Mutating a nanobody against a Streptomyces 4'-phosphopantetheinyl transferase

The starting design was a 118-residue nanobody that sat on the helices and strands of a Streptomyces 4'-phosphopantetheinyl transferase (possibly a single domain of it), using all three CDRs. Nothing was measured at the bench, and every structure and outcome here is a computed prediction. Numbering runs sequentially along each chain and follows no antibody scheme.

Target: MRPPRPGPPGPLPDPAAPGPTGTPAWPPGITGSITHCDGYRAAAVAHTADLPHLGIDAEPHAPLPPAVRDGITTPAERSHLQDLAATHPDVPWDRLLFSAKESVYKTCAPLAPRPLQFEDAEITFSPTARTFTAHLLLPWPAGVPAPVALGRWHTSHGILLTAAALPRPA

Starting nanobody: QVQLVESGGGLVQAGGSLRLSCAASGSISSIRTMGWYRQAPGKERELVAAIRVGYGLTYYADSVKGRFTISRDNAKNTVYLQMNSLKPEDTAVYYCAAGRYGFEFDYWGQGTQVTVSS

The predicted pose of the binder on its target:
Amino acid sequence: MRPPRPGPPGPLPDPAAPGPTGTPAWPPGITGSITHCDGYRAAAVAHTADLPHLGIDAEPHAPLPPAVRDGITTPAERSHLQDLAATHPDVPWDRLLFSAKESVYKTCAPLAPRPLQFEDAEITFSPTARTFTAHLLLPWPAGVPAPVALGRWHTSHGILLTAAALPRPA
Amino acid sequence: QVQLVESGGGLVQAGGSLRLSCAASGSISSIRTMGWYRQAPGKERELVAAIRVGYGLTYYADSVKGRFTISRDNAKNTVYLQMNSLKPEDTAVYYCAAGRYGFEFDYWGQGTQVTVSS
Repeated sequence: MRPPRPGPPGPLPDPAAPGPTGTPAWPPGITGSITHCDGYRAAAVAHTADLPHLGIDAEPHAPLPPAVRDGITTPAERSHLQDLAATHPDVPWDRLLFSAKESVYKTCAPLAPRPLQFEDAEITFSPTARTFTAHLLLPWPAGVPAPVALGRWHTSHGILLTAAALPRPA
Repeated sequence: QVQLVESGGGLVQAGGSLRLSCAASGSISSIRTMGWYRQAPGKERELVAAIRVGYGLTYYADSVKGRFTISRDNAKNTVYLQMNSLKPEDTAVYYCAAGRYGFEFDYWGQGTQVTVSS
């Protein structure tokens, strides 16, 4: 899994009309995700056979308003963010968590049995490895393993970037 | 420049239903989130529900979970709030909101009154 890089402007894929949910319509055999934030654009693509589910997200490098933060976090996540802020205060962990959940939900939306909510995932960051994991808390269909999405994050030029994928089962 | 136009408010008896609509127009390509706030007299404005453009990630306040449903018609750039099992405490002015980042809302509608009588 590879996080998106900040920016090659321009030749991002812009597939035909978005599908019914507003997600891009990718060609057969291609999995992709696009994001943009204040003049920054990024895309990630993969062969579906190699990586069937991926999502990326870009957000400004700035904290969330406190009311938004409280509405999108679990208690365990709030405790985790407090610990991270104490040891790595230069990262707006709440905004990064929001971005991570966006990436995870883009990754997981094709599989979800209902519209996703913020409490449907619980994120744990590694600040030194620049990774995260997401434990997906919905009941999944019978025969589908409960997924753990894997992610990477990066900060550059006033932008937070996240990428998430579901690994192909071994 | 984004304009938000709400409709669907009114008077309804407790236990009833209403559906609010909000159509977005103007420079909407940067809008990532749409949602609904409400403000009852003497109370602070509260976020009721929100939906992310595209994949439909949703947020609901605890007071409305299971009773309200937010949805979006991407082709019409319209967000809806289906309000079921209405209670008198749901009485408020409901505002459509839209934003570019997270659930930070930059644009606001004029508001529509919802009144739930017992």

In CDR1, R32 formed a salt bridge with target D57. CDR2 placed R52 and Y55 against target E102, and L57 against target Y105, L116 and F118. In CDR3, Y101 lay on target C37, D38 and P60, F103 rested on target V68 and F118, and E104 paired with target R95. Each variant was made from, and compared with, the best design up to that point, called the working design.

The first variant combined R52→F, L57→K, Y101→F and G102→N, and predicted affinity decreased. No reliable pose emerged. Losing the salt bridge from R52 to target E102 could have hurt, as could putting a charge into the largely hydrophobic site of L57, but the mutations could not be separated.

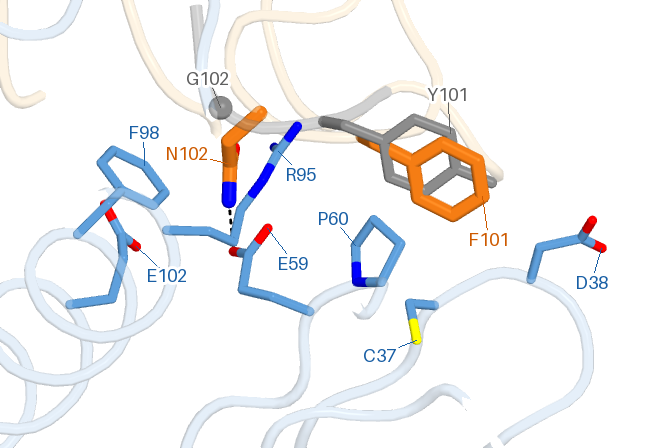
Y101→F and G102→N near target C37, D38, E59 and R95, with old side chains gray, new ones orange and target residues blue. Only one of the repeated predictions is pictured each time, with dashes for its possible hydrogen bonds; the text counts only contacts that most of the models share.

With Y101→W alone, predicted binding was unchanged. Tryptophan covered target C37, D38 and P60 as tyrosine had, without the hydrogen bond to D38, which suggested that this bond mattered little. The working design kept tyrosine.

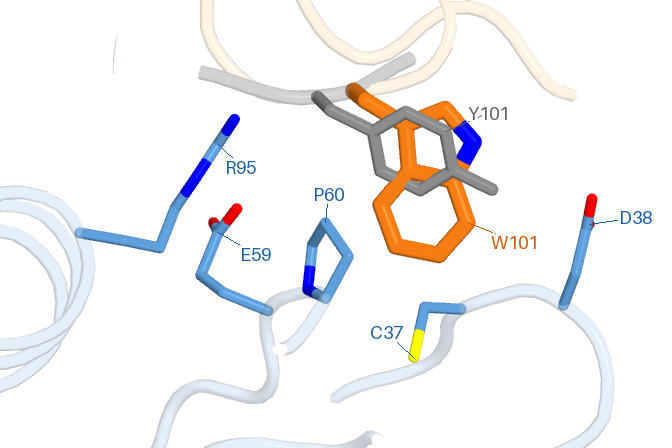
Y101→W beside target C37, D38 and P60.

The set R32→N, G54→N, Y55→W and F103→W was disfavored by the calculation, and its placement was uncertain. Asparagine could not replace the charge that R32 offered target D57, and the larger rings may have crowded target E102 and K106 at position 55, or V68 and F118 at position 103.

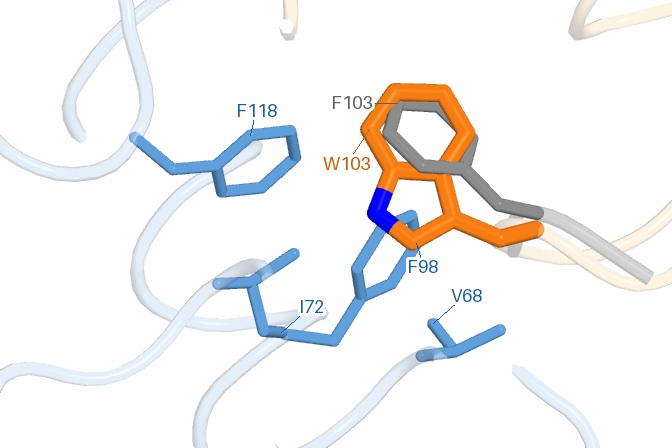
F103→W, overlaid on the earlier design's pose, among target V68, I72, F98 and F118.

Combining S30→D, Y101→W, F103→V and E104→R gave a large predicted loss, with no dependable pose. Since Y101→W had been harmless alone, suspicion fell on the others. Valine offered target V68 and F118 less surface, and arginine put a positive charge where E104 had paired with target R95.

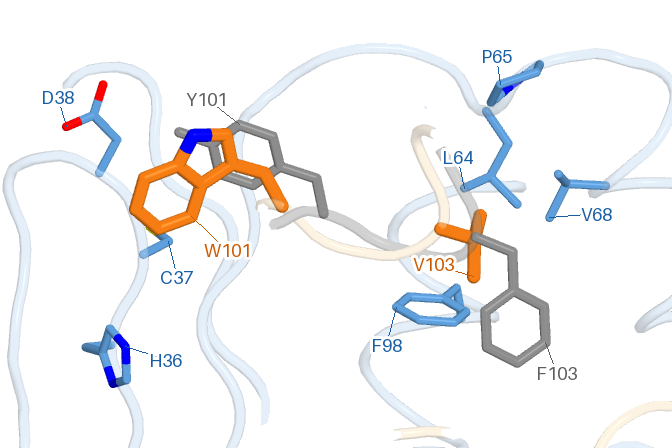
Y101→W and F103→V with target C37, D38, P65 and V68.

For G54→E in CDR2, the predicted effect was positive. Glycine had only grazed target T21, and glutamate lay loosely near target K106. Attraction between opposite charges was plausible, though so light a contact did not fully explain the result. E54 joined the working design.

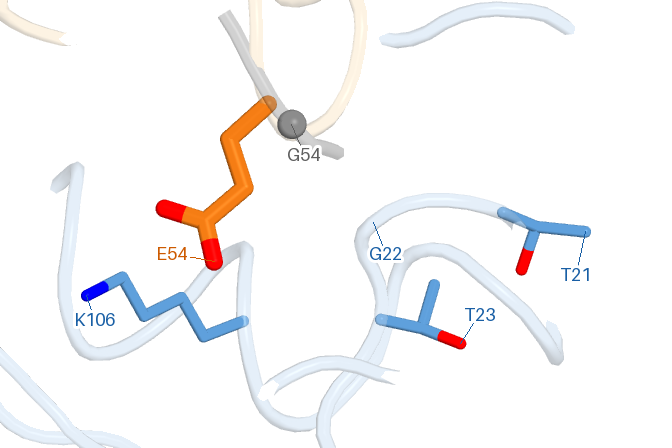
G54→E near target T21 and K106.

T58→K, also in CDR2, left predicted affinity about where it was. Threonine had hydrogen-bonded to the backbone of target L116, whereas lysine merely brushed target F118, and binder Y59 lost its packing on F118. Those contacts appeared dispensable, but the mutation was not kept.

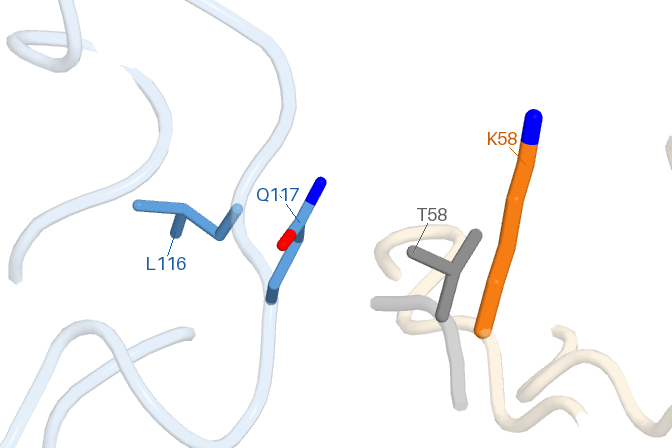
T58→K next to target L116 and Q117.

Predicted binding was reduced by R52→K, L57→F, Y59→L and Y101→N together. K52 kept the salt bridge to target E102 but left F98, and F57 no longer reached target Q117. L59 traded target F118 for I72, while N101 swapped packing on target D38 for a bond to its backbone. Thinner packing overall may have been the cost.

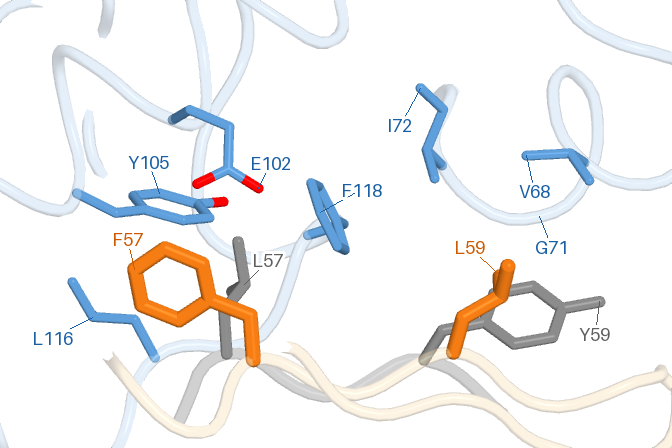
L57→F and Y59→L against target G71, I72, Y105, L116 and F118.

With R32→K, Y55→D, G56→L and G102→N, predicted affinity decreased sharply and the model found no convincing pose. Aspartate removed the ring lying on target K106 and A109. Both glycines had been close to the target, G56 by L116 and G102 by E59, R95 and F98, so new side chains may have lacked room.

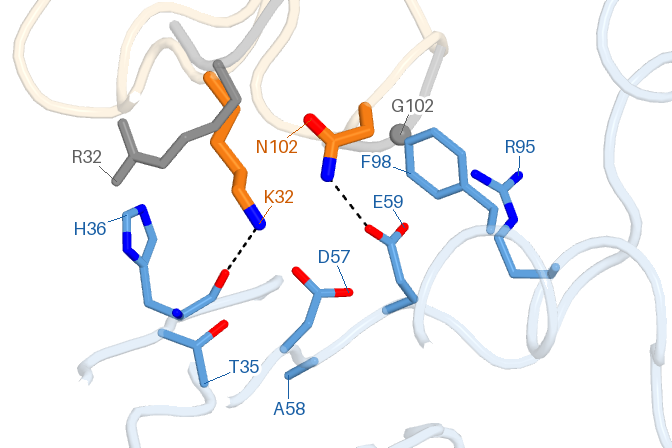
R32→K and G102→N around target H36, D57, E59 and R95.

R32→N, R52→K, Y55→Q and G102→K made up the next variant, which was strongly disfavored by the calculation. It too could not be placed reliably. It again put a polar residue at 55 and a side chain at 102, this time a positive one near target R95, though neither could be singled out.

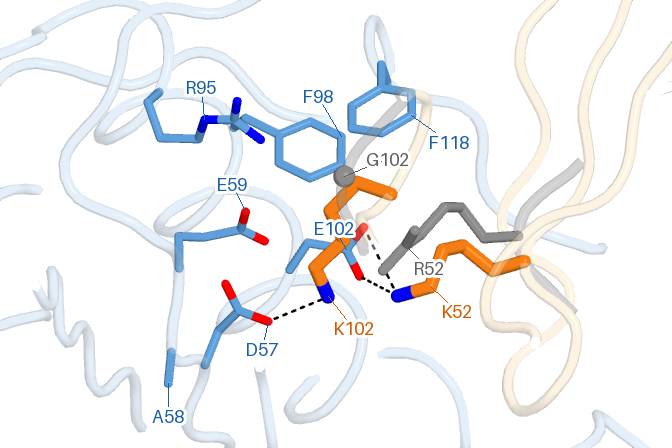
G102→K and R52→K among target E59, R95, F98 and E102.

The combination of R52→T, T58→K, R100→Y and Y101→W produced a predicted gain. The pose shifted, and W101 spread beyond tyrosine's patch on target D38 and P60 to cover R5, C37, A58, E59 and I159 as well. T52 stayed on target F98 but gave up the salt bridge to E102. Binder R32 took that over, also pairing with target D57 and E59. K58 only brushed target F118, and Y100 had no stable partner.

Because Y101→W and T58→K had each been neutral alone, the gain presumably needed the other mutations or the combination. One possibility is that shortening residue 52 let the nanobody settle differently. All four mutations were carried forward.

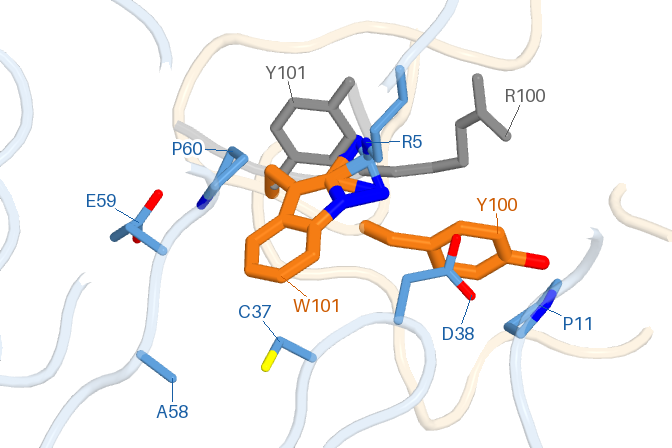
Y101→W and R100→Y by target R5, C37, D38, A58, E59 and P60.

R32→V had a negative predicted effect. Arginine had reached the acidic cluster of target D57, E59 and E102 and bonded to the backbone of A58. Valine only skimmed target C37, and binder W101 came off A58. This isolated change suggested that the cluster suited a long, positively charged side chain.

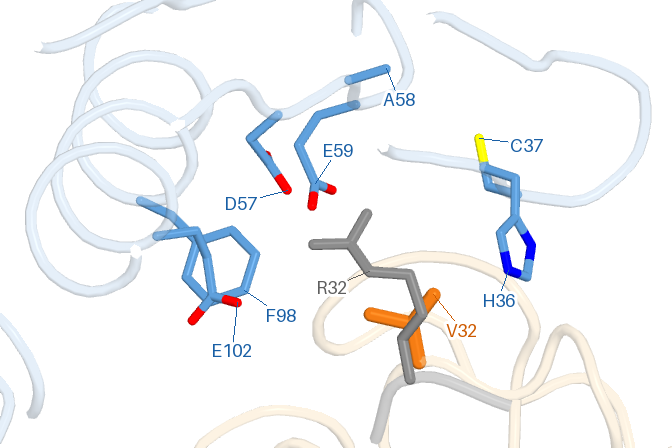
R32→V facing target C37, D57, E59 and E102.

A large predicted loss followed R32→T, Y55→D, Y100→I and G102→M, with no trustworthy pose. The variant removed the arginine from the acidic cluster and the ring from target Y105, K106 and A109. It also added bulk where the G102 backbone had bonded to target R95. Any of these could have contributed.

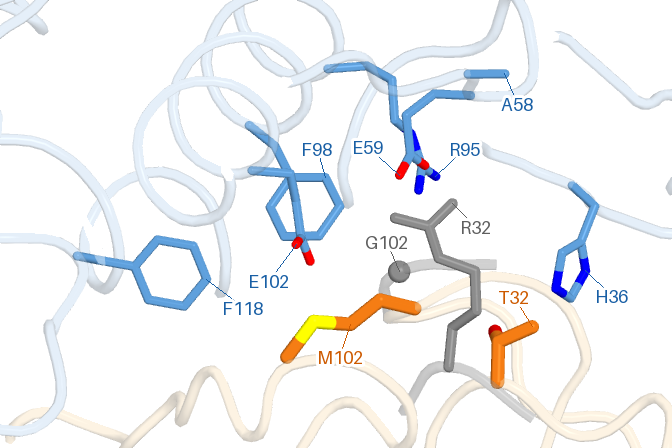
G102→M and R32→T near target E59, R95, F98 and E102.

Predicted affinity decreased with F105→D in CDR3. Neither residue held a lasting target contact, yet the pose moved. Binder R32, L57 and W101 lost target E102, L116 and A58 respectively, while T52 and E54 gained contacts. The effect looked indirect, perhaps because phenylalanine supported the shape of the loop.

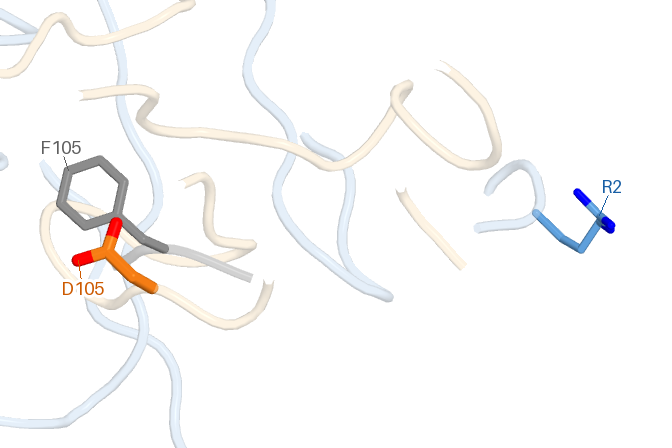
F105→D with target R2.

Y55→I was favored by the calculation. Isoleucine kept tyrosine's packing on target Y105 and K106 and let go of A109. Binder T52 gained a hydrogen bond to target E102 as R32 lost its salt bridge there, and E54 settled against target K106. A compact hydrophobic residue may have let CDR2 fit more closely. I55 entered the working design.

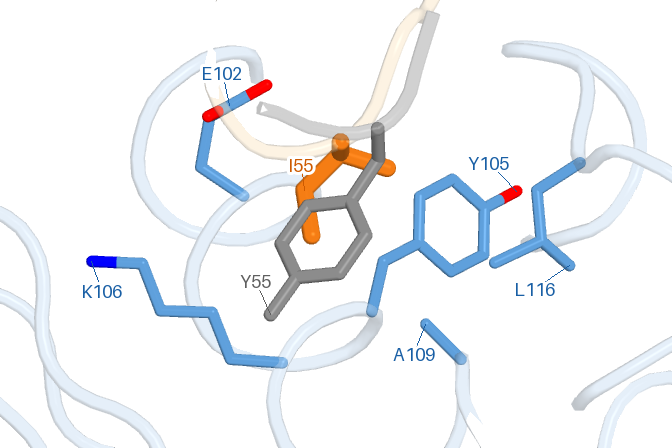
Y55→I beside target Y105, K106 and A109.

With G102→T, predicted binding was greatly reduced. Glycine had bonded to target E59 and R95 through its backbone. Threonine still bonded to both and added packing on target F98, but binder L57 lost target L116 and W101 lost A58. The local contacts did not explain so large a drop, though a side chain here may have strained the loop or displaced its neighbors.

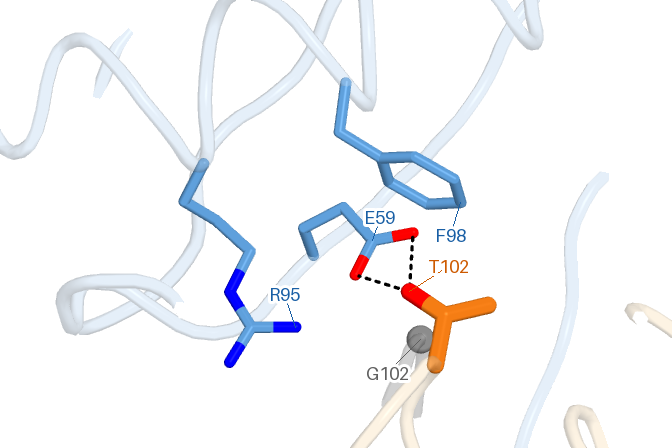
G102→T among target E59, R95 and F98.

The best design overall carried R52→T, G54→E, Y55→I, T58→K, R100→Y and Y101→W. Its predicted binding was far better than that of the start, and its interface was modelled with confidence.

Final nanobody: QVQLVESGGGLVQAGGSLRLSCAASGSISSIRTMGWYRQAPGKERELVAAITVEIGLKYYADSVKGRFTISRDNAKNTVYLQMNSLKPEDTAVYYCAAGYWGFEFDYWGQGTQVTVSS

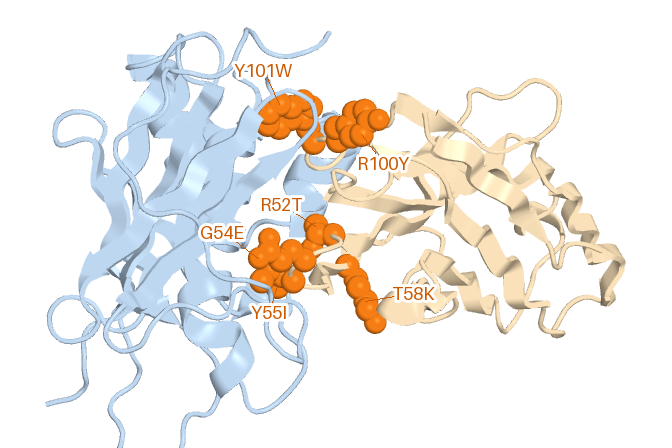
The whole final complex, with the target pale blue, the nanobody pale orange and side chains that differ from the start as orange spheres.

Against this target, the predictions favor arginine at binder position 32, reaching target D57 and E59, and glycine at 102, with its backbone bonded to target E59 and R95. Every variant that replaced either lost ground. In CDR2 they favor glutamate at 54, which ended up salt-bridged to target K106, and a compact hydrophobic residue at 55 against target Y105 and K106. Threonine at 52, by target F98 and E102, and tryptophan at 101, across target C37, P60 and I159, were favored only as part of a combination.

The rest of the modelled interface came from binder residues never changed in isolation: L57 on target Y105, L116 and F118, Y59 on target A67 to G71, F103 in the hydrophobic patch of target V68, I72, F98 and F118, and E104 opposite target R95. The calculations argue against shortening R32, adding a side chain at 102, or putting aspartate at 105 even though it made no steady target contact. With less certainty, they also discourage small polar residues at 55 and a positive charge at 104.